# Mutating a minibinder against a CheW-like domain

Our target is a CheW-like domain-containing protein from Pseudomonadota. The site is a largely hydrophobic patch of strands, flanked by loops and a short helix. Every structure and binding effect we will discuss is computed, with nothing measured at the bench.

Target sequence: MRVGGELWLLGLNEVGEVIPPPAITPVPLTRHWFRGLTNIRGNLYTVVDFSAFLGGEPTPNTADTRLLLVGERYGVNTALLVHRMLGIRHIEQFQQQHSGGERPWEVAHYVDQEGRLWRELEMSALVYHNDFLQSAA

Starting binder: SLSMAFYQRIVRRLNEFVDEHIAGPPEDVDDDKDDAEFRELLEEMVDEYLEENAGDPEVPATPAEKAAFVAVFMAAFREVRETVLAQLAAQ

Co-folded model of the target and the binder:
Amino acid sequence: MRVGGELWLLGLNEVGEVIPPPAITPVPLTRHWFRGLTNIRGNLYTVVDFSAFLGGEPTPNTADTRLLLVGERYGVNTALLVHRMLGIRHIEQFQQQHSGGERPWEVAHYVDQEGRLWRELEMSALVYHNDFLQSAA
Amino acid sequence: SLSMAFYQRIVRRLNEFVDEHIAGPPEDVDDDKDDAEFRELLEEMVDEYLEENAGDPEVPATPAEKAAFVAVFMAAFREVRETVLAQLAAQ
């Protein structure tokens, strides 16, 4: 998936439902990366702008913008707003680099055949991290 | 600003409330009663969070801010209820 200017990989076992974003209702007293609430077939979700959470630009509302539902598996109703889903990639298409980046949820780096850097996301490390769950000092 | 964990807790409780009280038999649905019960739950959760964080300057808690918060979640609750009821009617 594309998140702002970055490319991210999810394991197939972590790929939940992906939809075009429905209407998102802003909520008061939130961080700038917390986009608000959305109702998906009678279940309410919190919506996080993943690019903005990472310190990038806000995710635009384009035809390619997607909402990735990640919460049920982890006991939370949370969705990630991402710039674009790029389809399935096979491990043979990559060279694995050094493990991890600065972020705790960035667990591995890969380079594709075009030389582009891909970051592997560990969803549990993200959704349970203090920076994601609690933004107080 | 309020924590994401708090917002997630409210969202979870809202979805549970809808499942327990609204997705049941249609003849048992009372919108005014359900609104009053959810509002009471919501206000209790907000009051508890504000009390737990009373010393935190990043968590301002004016009556107007609490009222705005409650209004947003009451609107979300009504929207979710309407969606669930429409789904049940279509089955």

This 91-residue helical minibinder meets the target mainly through its N-terminus and helices 1 and 3. We compare each mutant with the template, the best design so far.

## M4L

We begin in helix 1, where binder Met4 nestles among target Trp33, Phe34, Thr46, Phe132 and Leu133. The mutation is predicted to be neutral, so the template stays. Leucine trades Trp33 for Val48 and keeps the backbone hydrogen bond to Leu133, suggesting that either hydrophobic side chain suits this pocket.

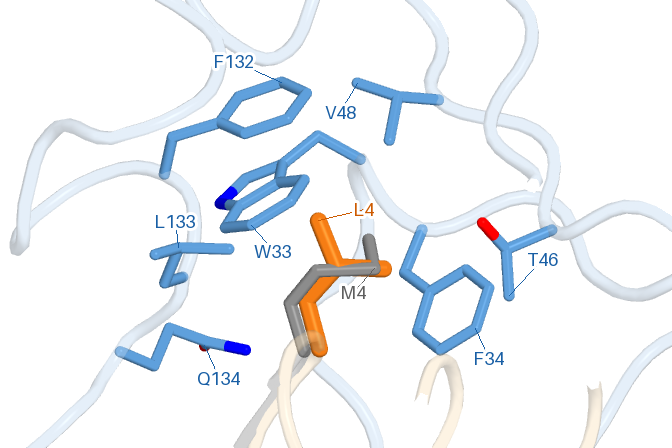
M4L beside target Trp33, Phe34, Val48 and Leu133, with the old side chain gray, the new one orange and target residues blue. The close-ups each come from a single predicted structure, whose polar contacts are dashed; a bond that most other predictions lack is treated as absent in the text.

## L2R+A5G

Binder Leu2, in the N-terminal loop, and Ala5, in helix 1, touch and hydrogen-bond through their backbones to target Leu29 and Leu133, respectively. Changing both is predicted to be harmless, though not adopted. Arginine finds no lasting partner, glycine only grazes Leu133, and binder Ser1 and Ser3 lose their contacts. Perhaps this tip contributes little, or a new contact between binder Tyr7 and target Ala136 compensates.

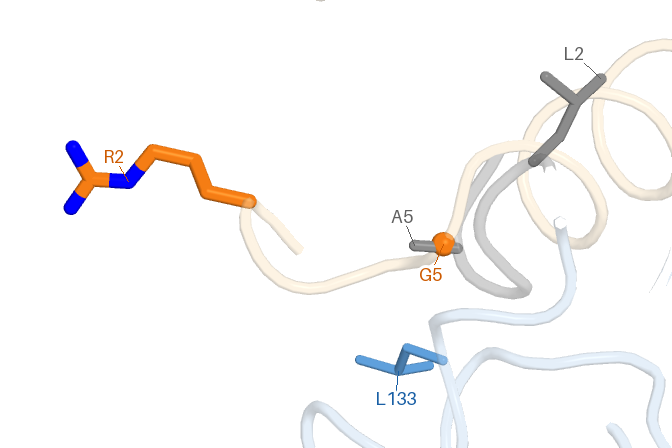
L2R+A5G near target Leu133, with the old binder overlaid on the new pose.

## L2F

Now only binder Leu2 changes, beside target Leu29. Predicted binding is essentially unchanged, and we keep leucine. Phenylalanine reproduces both the packing and the backbone hydrogen bond, so the ring apparently adds little.

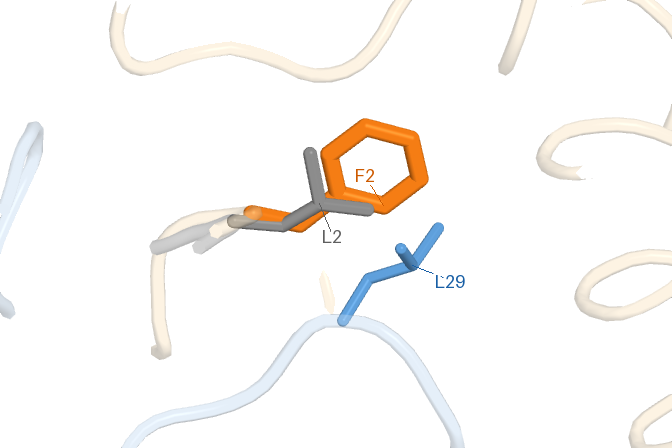
L2F next to target Leu29.

## Y7F+Q8N

In helix 1, binder Tyr7 touches target Val27, Thr30 and Phe34 and hydrogen-bonds to the Pro28 backbone. Its neighbor Gln8 touches target Val76 and hydrogen-bonds to Thr78. The double mutant underperforms in silico and is dropped. Asparagine preserves glutamine's contacts, but phenylalanine loses Val27 and, lacking a hydroxyl, the Pro28 bond. Binder Leu2 also releases target Leu29. We cannot assign the cost to either mutation.

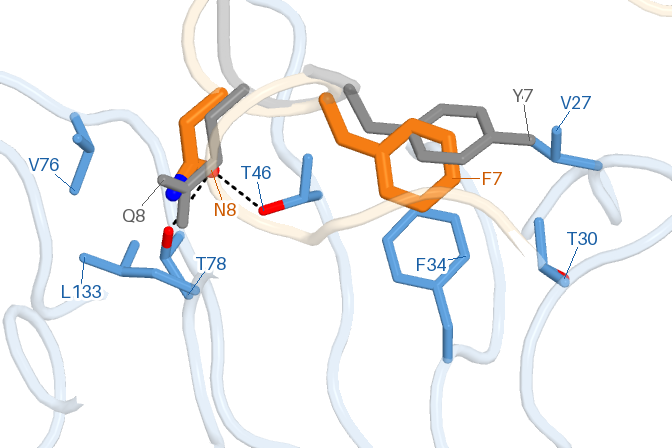
Y7F+Q8N with target Val27, Thr30, Phe34, Val76 and Thr78.

## Q87K

Over in helix 3, binder Gln87 hydrogen-bonds to the backbone of target Arg41. Lysine is predicted to be neutral, leaving the template as it is. The bond survives, probably because either side chain can donate to a backbone carbonyl.

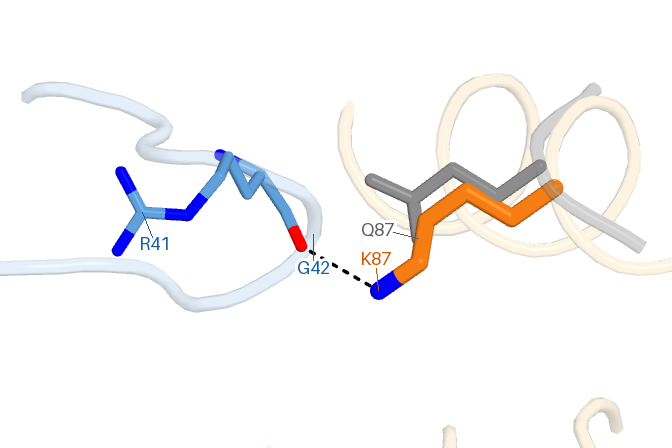
Q87K beside target Arg41 and Gly42.

## L2V

We return to binder Leu2, resting against target Leu29. Valine performs about equally in silico and is not retained. It keeps the packing and the backbone bond, reinforcing the impression of a permissive position.

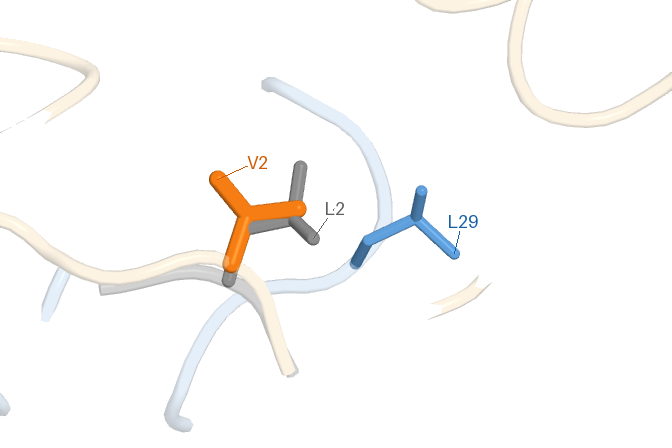
L2V next to target Leu29.

## V11M

Binder Val11, in helix 1, sits against target Leu44. With methionine, predicted binding is much weaker, and we discard the mutant. No reliable pose emerges, so we can only suspect that the longer side chain crowds the target's strand.

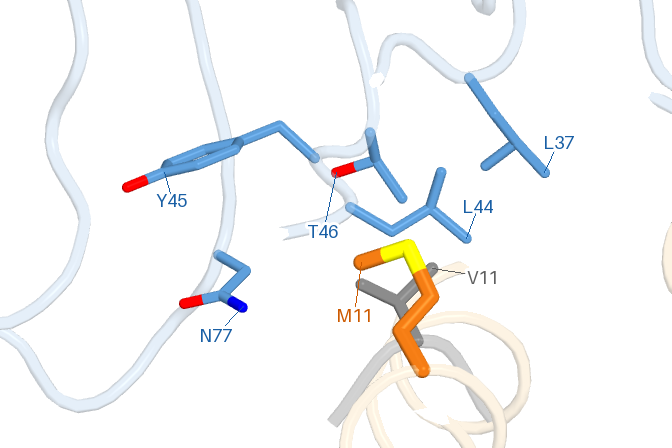
V11M with target Leu37, Leu44, Tyr45, Thr46 and Asn77.

## Q8S

Here binder Gln8 changes alone, at its contact with target Val76 and Thr78. Serine is predicted to be deleterious, so glutamine stays. The new side chain merely brushes Thr46 and Thr78, and is probably too short to supply either the packing or the hydrogen bond.

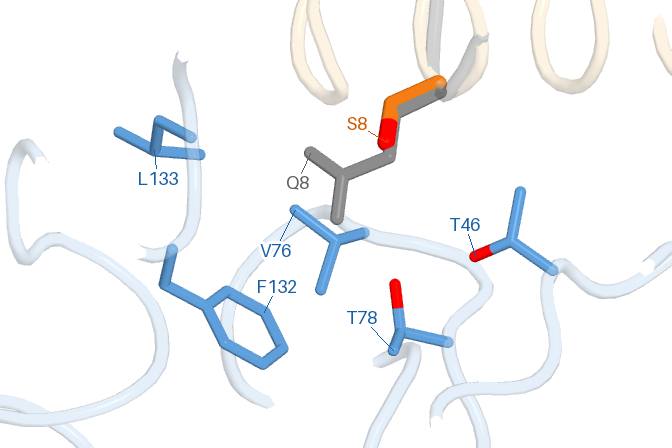
Q8S among target Thr46, Val76 and Thr78.

## S3V

Binder Ser3, just before helix 1, touches target Gln134. This mutation is predicted to destabilize the complex and is rejected. Valine still touches Gln134, but nearby contacts shift, and binder Ser1 loses its hydrogen bond to target Arg31. Serine often caps the start of a helix, which valine's side chain cannot do, and that may be the reason.

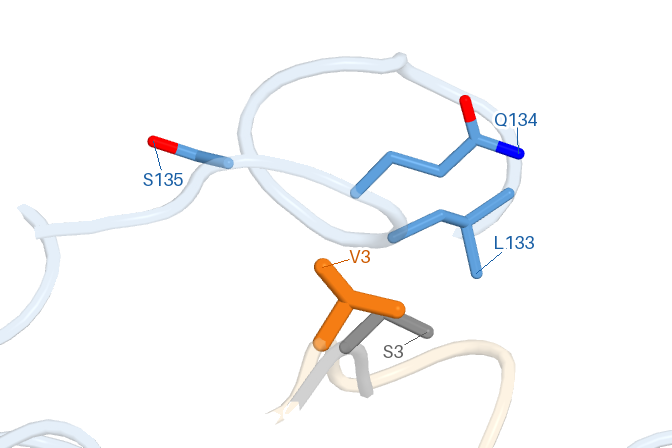
S3V beside target Leu133, Gln134 and Ser135.

## V11F

Next, an aromatic ring replaces binder Val11 against target Leu44. The mutant underperforms in silico, and valine remains. Phenylalanine additionally reaches target Leu37, Tyr45, Thr46 and Asn77, while the binder's N-terminus shifts toward target Gln134 and Ser135. The extra bulk may push helix 1 out of place: more contacts need not mean a better fit.

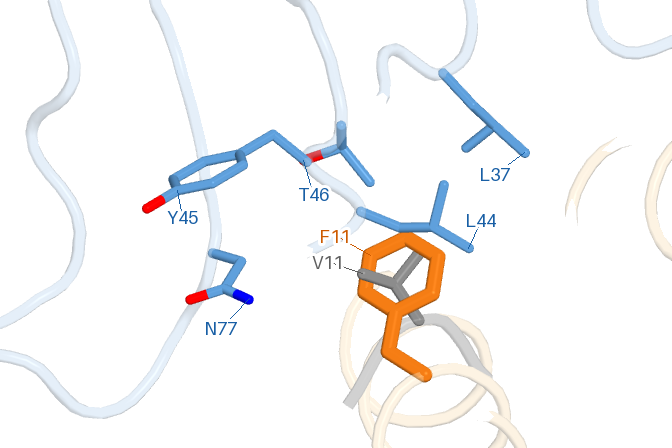
V11F with target Leu37, Leu44, Tyr45, Thr46 and Asn77.

## Q8L+N15Q

Binder Gln8 contacts target Val76 and Thr78; farther along helix 1, Asn15 touches target Asn43 and Leu44 and hydrogen-bonds to the Leu44 backbone. Together, these mutations are predicted to be neutral, and neither is kept. Leucine gives up the Thr78 bond but lies against Thr46 and Val76, while the new glutamine bonds to the backbones of Gly42 and Leu44. Gains and losses may cancel.

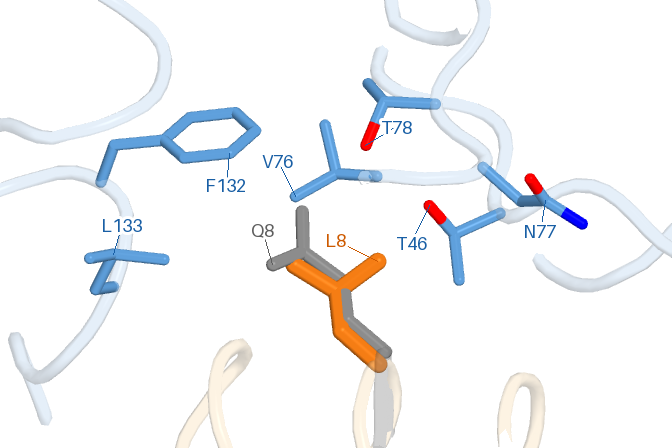
Q8L, from Q8L+N15Q, near target Thr46, Val76 and Thr78.

## V11W

Tryptophan now takes the place of binder Val11, opposite target Leu44. It is predicted to be severely harmful and is set aside. The model cannot place the binder with confidence. All three larger residues have cost something here, which suggests limited room, although the penalty does not simply follow size.

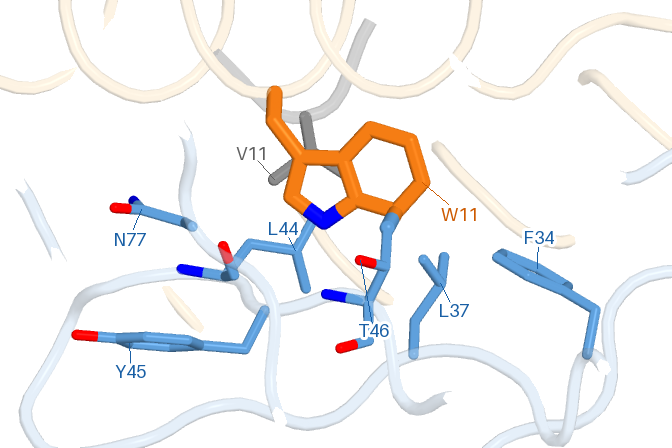
V11W with target Phe34, Leu37, Leu44 and Thr46.

## Q8D+L14W

This pair changes binder Gln8, facing target Val76 and Thr78, and Leu14, a helix 1 residue touching target Leu44. Predicted binding is far weaker, so the template stands. Without a dependable pose, we cannot tell whether a buried charge, a bulky ring or both are responsible.

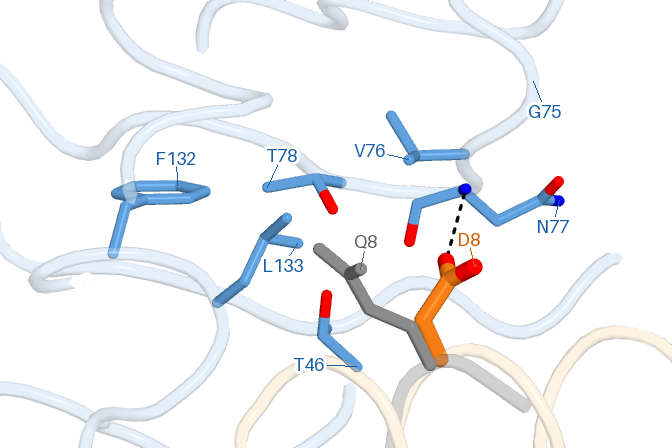
Q8D, from Q8D+L14W, near target Thr46, Val76 and Thr78.

## Y7N

Recall that binder Tyr7 spans target Val27, Thr30 and Phe34 and bonds to the Pro28 backbone. Asparagine is predicted to be beneficial, and this mutant becomes the template. The new residue touches only Phe34. Meanwhile, binder Met4 exchanges target Trp33 for Val48 and Thr78, and binder Ser1 hydrogen-bonds to target Gln134. Removing the ring may let helix 1 settle more comfortably; the Pro28 bond appears dispensable.

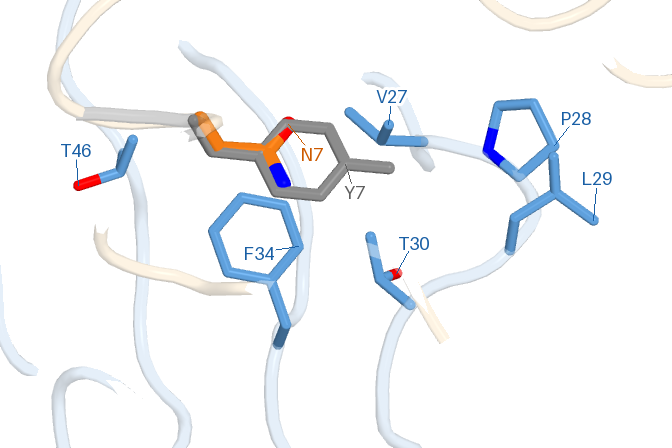
Y7N with target Val27, Pro28, Thr30 and Phe34.

## L2F+P60S

In our new template, binder Leu2 and the loop residue Pro60 both lean on target Leu29. The double mutant outperforms it in silico, so both mutations are carried forward. Phenylalanine keeps leucine's contacts, while serine scarcely reaches Leu29, which does not explain the gain. L2F was neutral earlier, hinting at P60S or the combination, but the template has since changed and P60S is never tested alone.

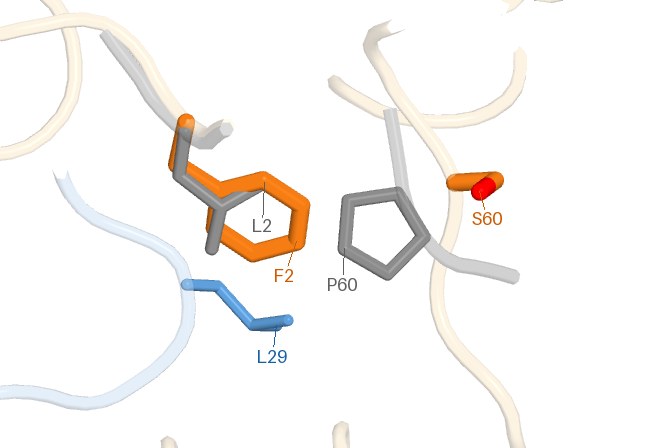
L2F+P60S around target Leu29.

## A5V+V72L

Binder Ala5 touches target Leu133 and bonds to its backbone, while Val72, in helix 3, covers target Val27 and Pro28. Enlarging both is predicted to be deleterious, and neither mutation is adopted. Valine preserves the Leu133 contacts, while leucine swaps Pro28 for Thr25. That shift could be costly, as could valine's lower helix propensity.

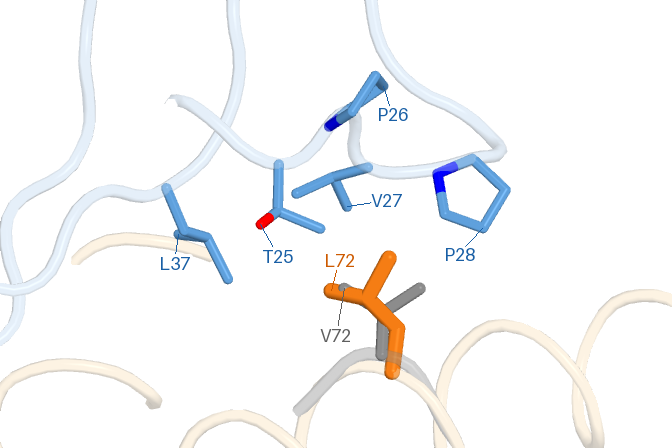
V72L, from A5V+V72L, with target Thr25, Val27 and Pro28.

## M4L+G24R

Binder Met4 now touches target Phe34, Thr46, Val48, Thr78, Phe132 and Leu133, while Gly24, in a binder loop, has no persistent target contact. The pair leaves predicted binding about the same, and the template is unchanged. Leucine picks up Trp33 but loses Thr78 and a backbone bond to Gln134. Arginine stays unengaged, and the pocket again seems to accept leucine.

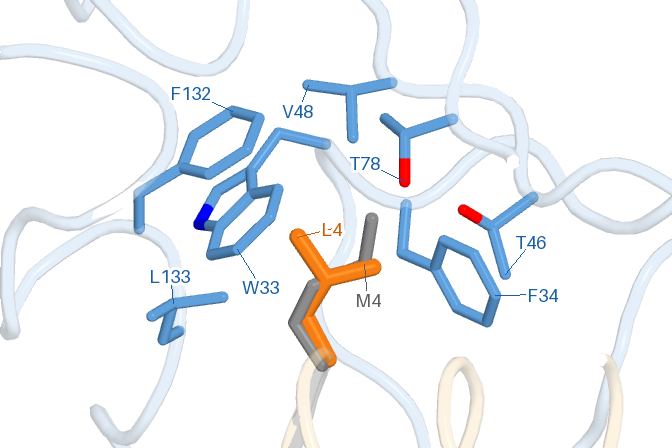
M4L, from M4L+G24R, among target Trp33, Phe34, Val48 and Leu133.

## What this target wants

Our best design carries L2F+Y7N+P60S. Its interface is confidently modelled, and its predicted binding is much stronger than that of the starting binder.

Final sequence: SFSMAFNQRIVRRLNEFVDEHIAGPPEDVDDDKDDAEFRELLEEMVDEYLEENAGDPEVSATPAEKAAFVAVFMAAFREVRETVLAQLAAQ

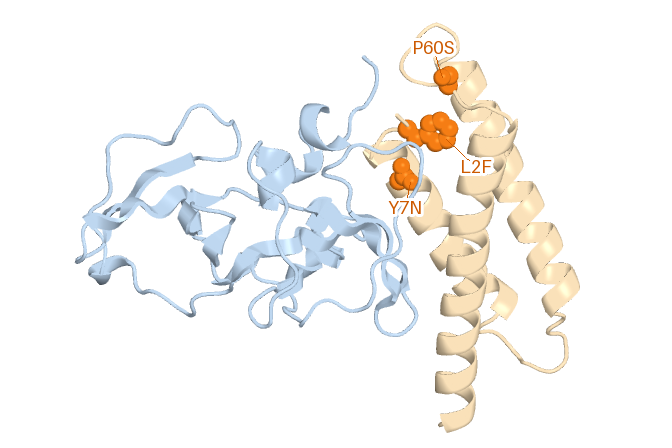
The final complex, with the target pale blue, the binder pale orange and the side chains that differ from the start as orange spheres.

The predictions favor methionine or leucine at binder position 4, filling the pocket around target Phe34 and Leu133. They prefer asparagine to tyrosine at position 7, and a compact valine at position 11, against target Leu44. Position 8 seems to need reach, from glutamine or perhaps leucine, and position 15 offers an amide to the target's backbone. Position 2 is permissive, with phenylalanine favored alongside serine at 60.

On helix 3, binder Val72 covers target Val27 and Pro28, while Phe73, Ala76 and Val80 surround target Leu44. Binder Thr83 and Gln87 add hydrogen bonds to target Asn39 and Arg41, with lysine also accepted at 87. Most of this helix remains untested.

The predictions argue against larger side chains at position 11, serine at 8 and valine at 3, as well as the pairs Y7F+Q8N, Q8D+L14W and A5V+V72L. Overall, they favor a close fit of modest side chains over added bulk.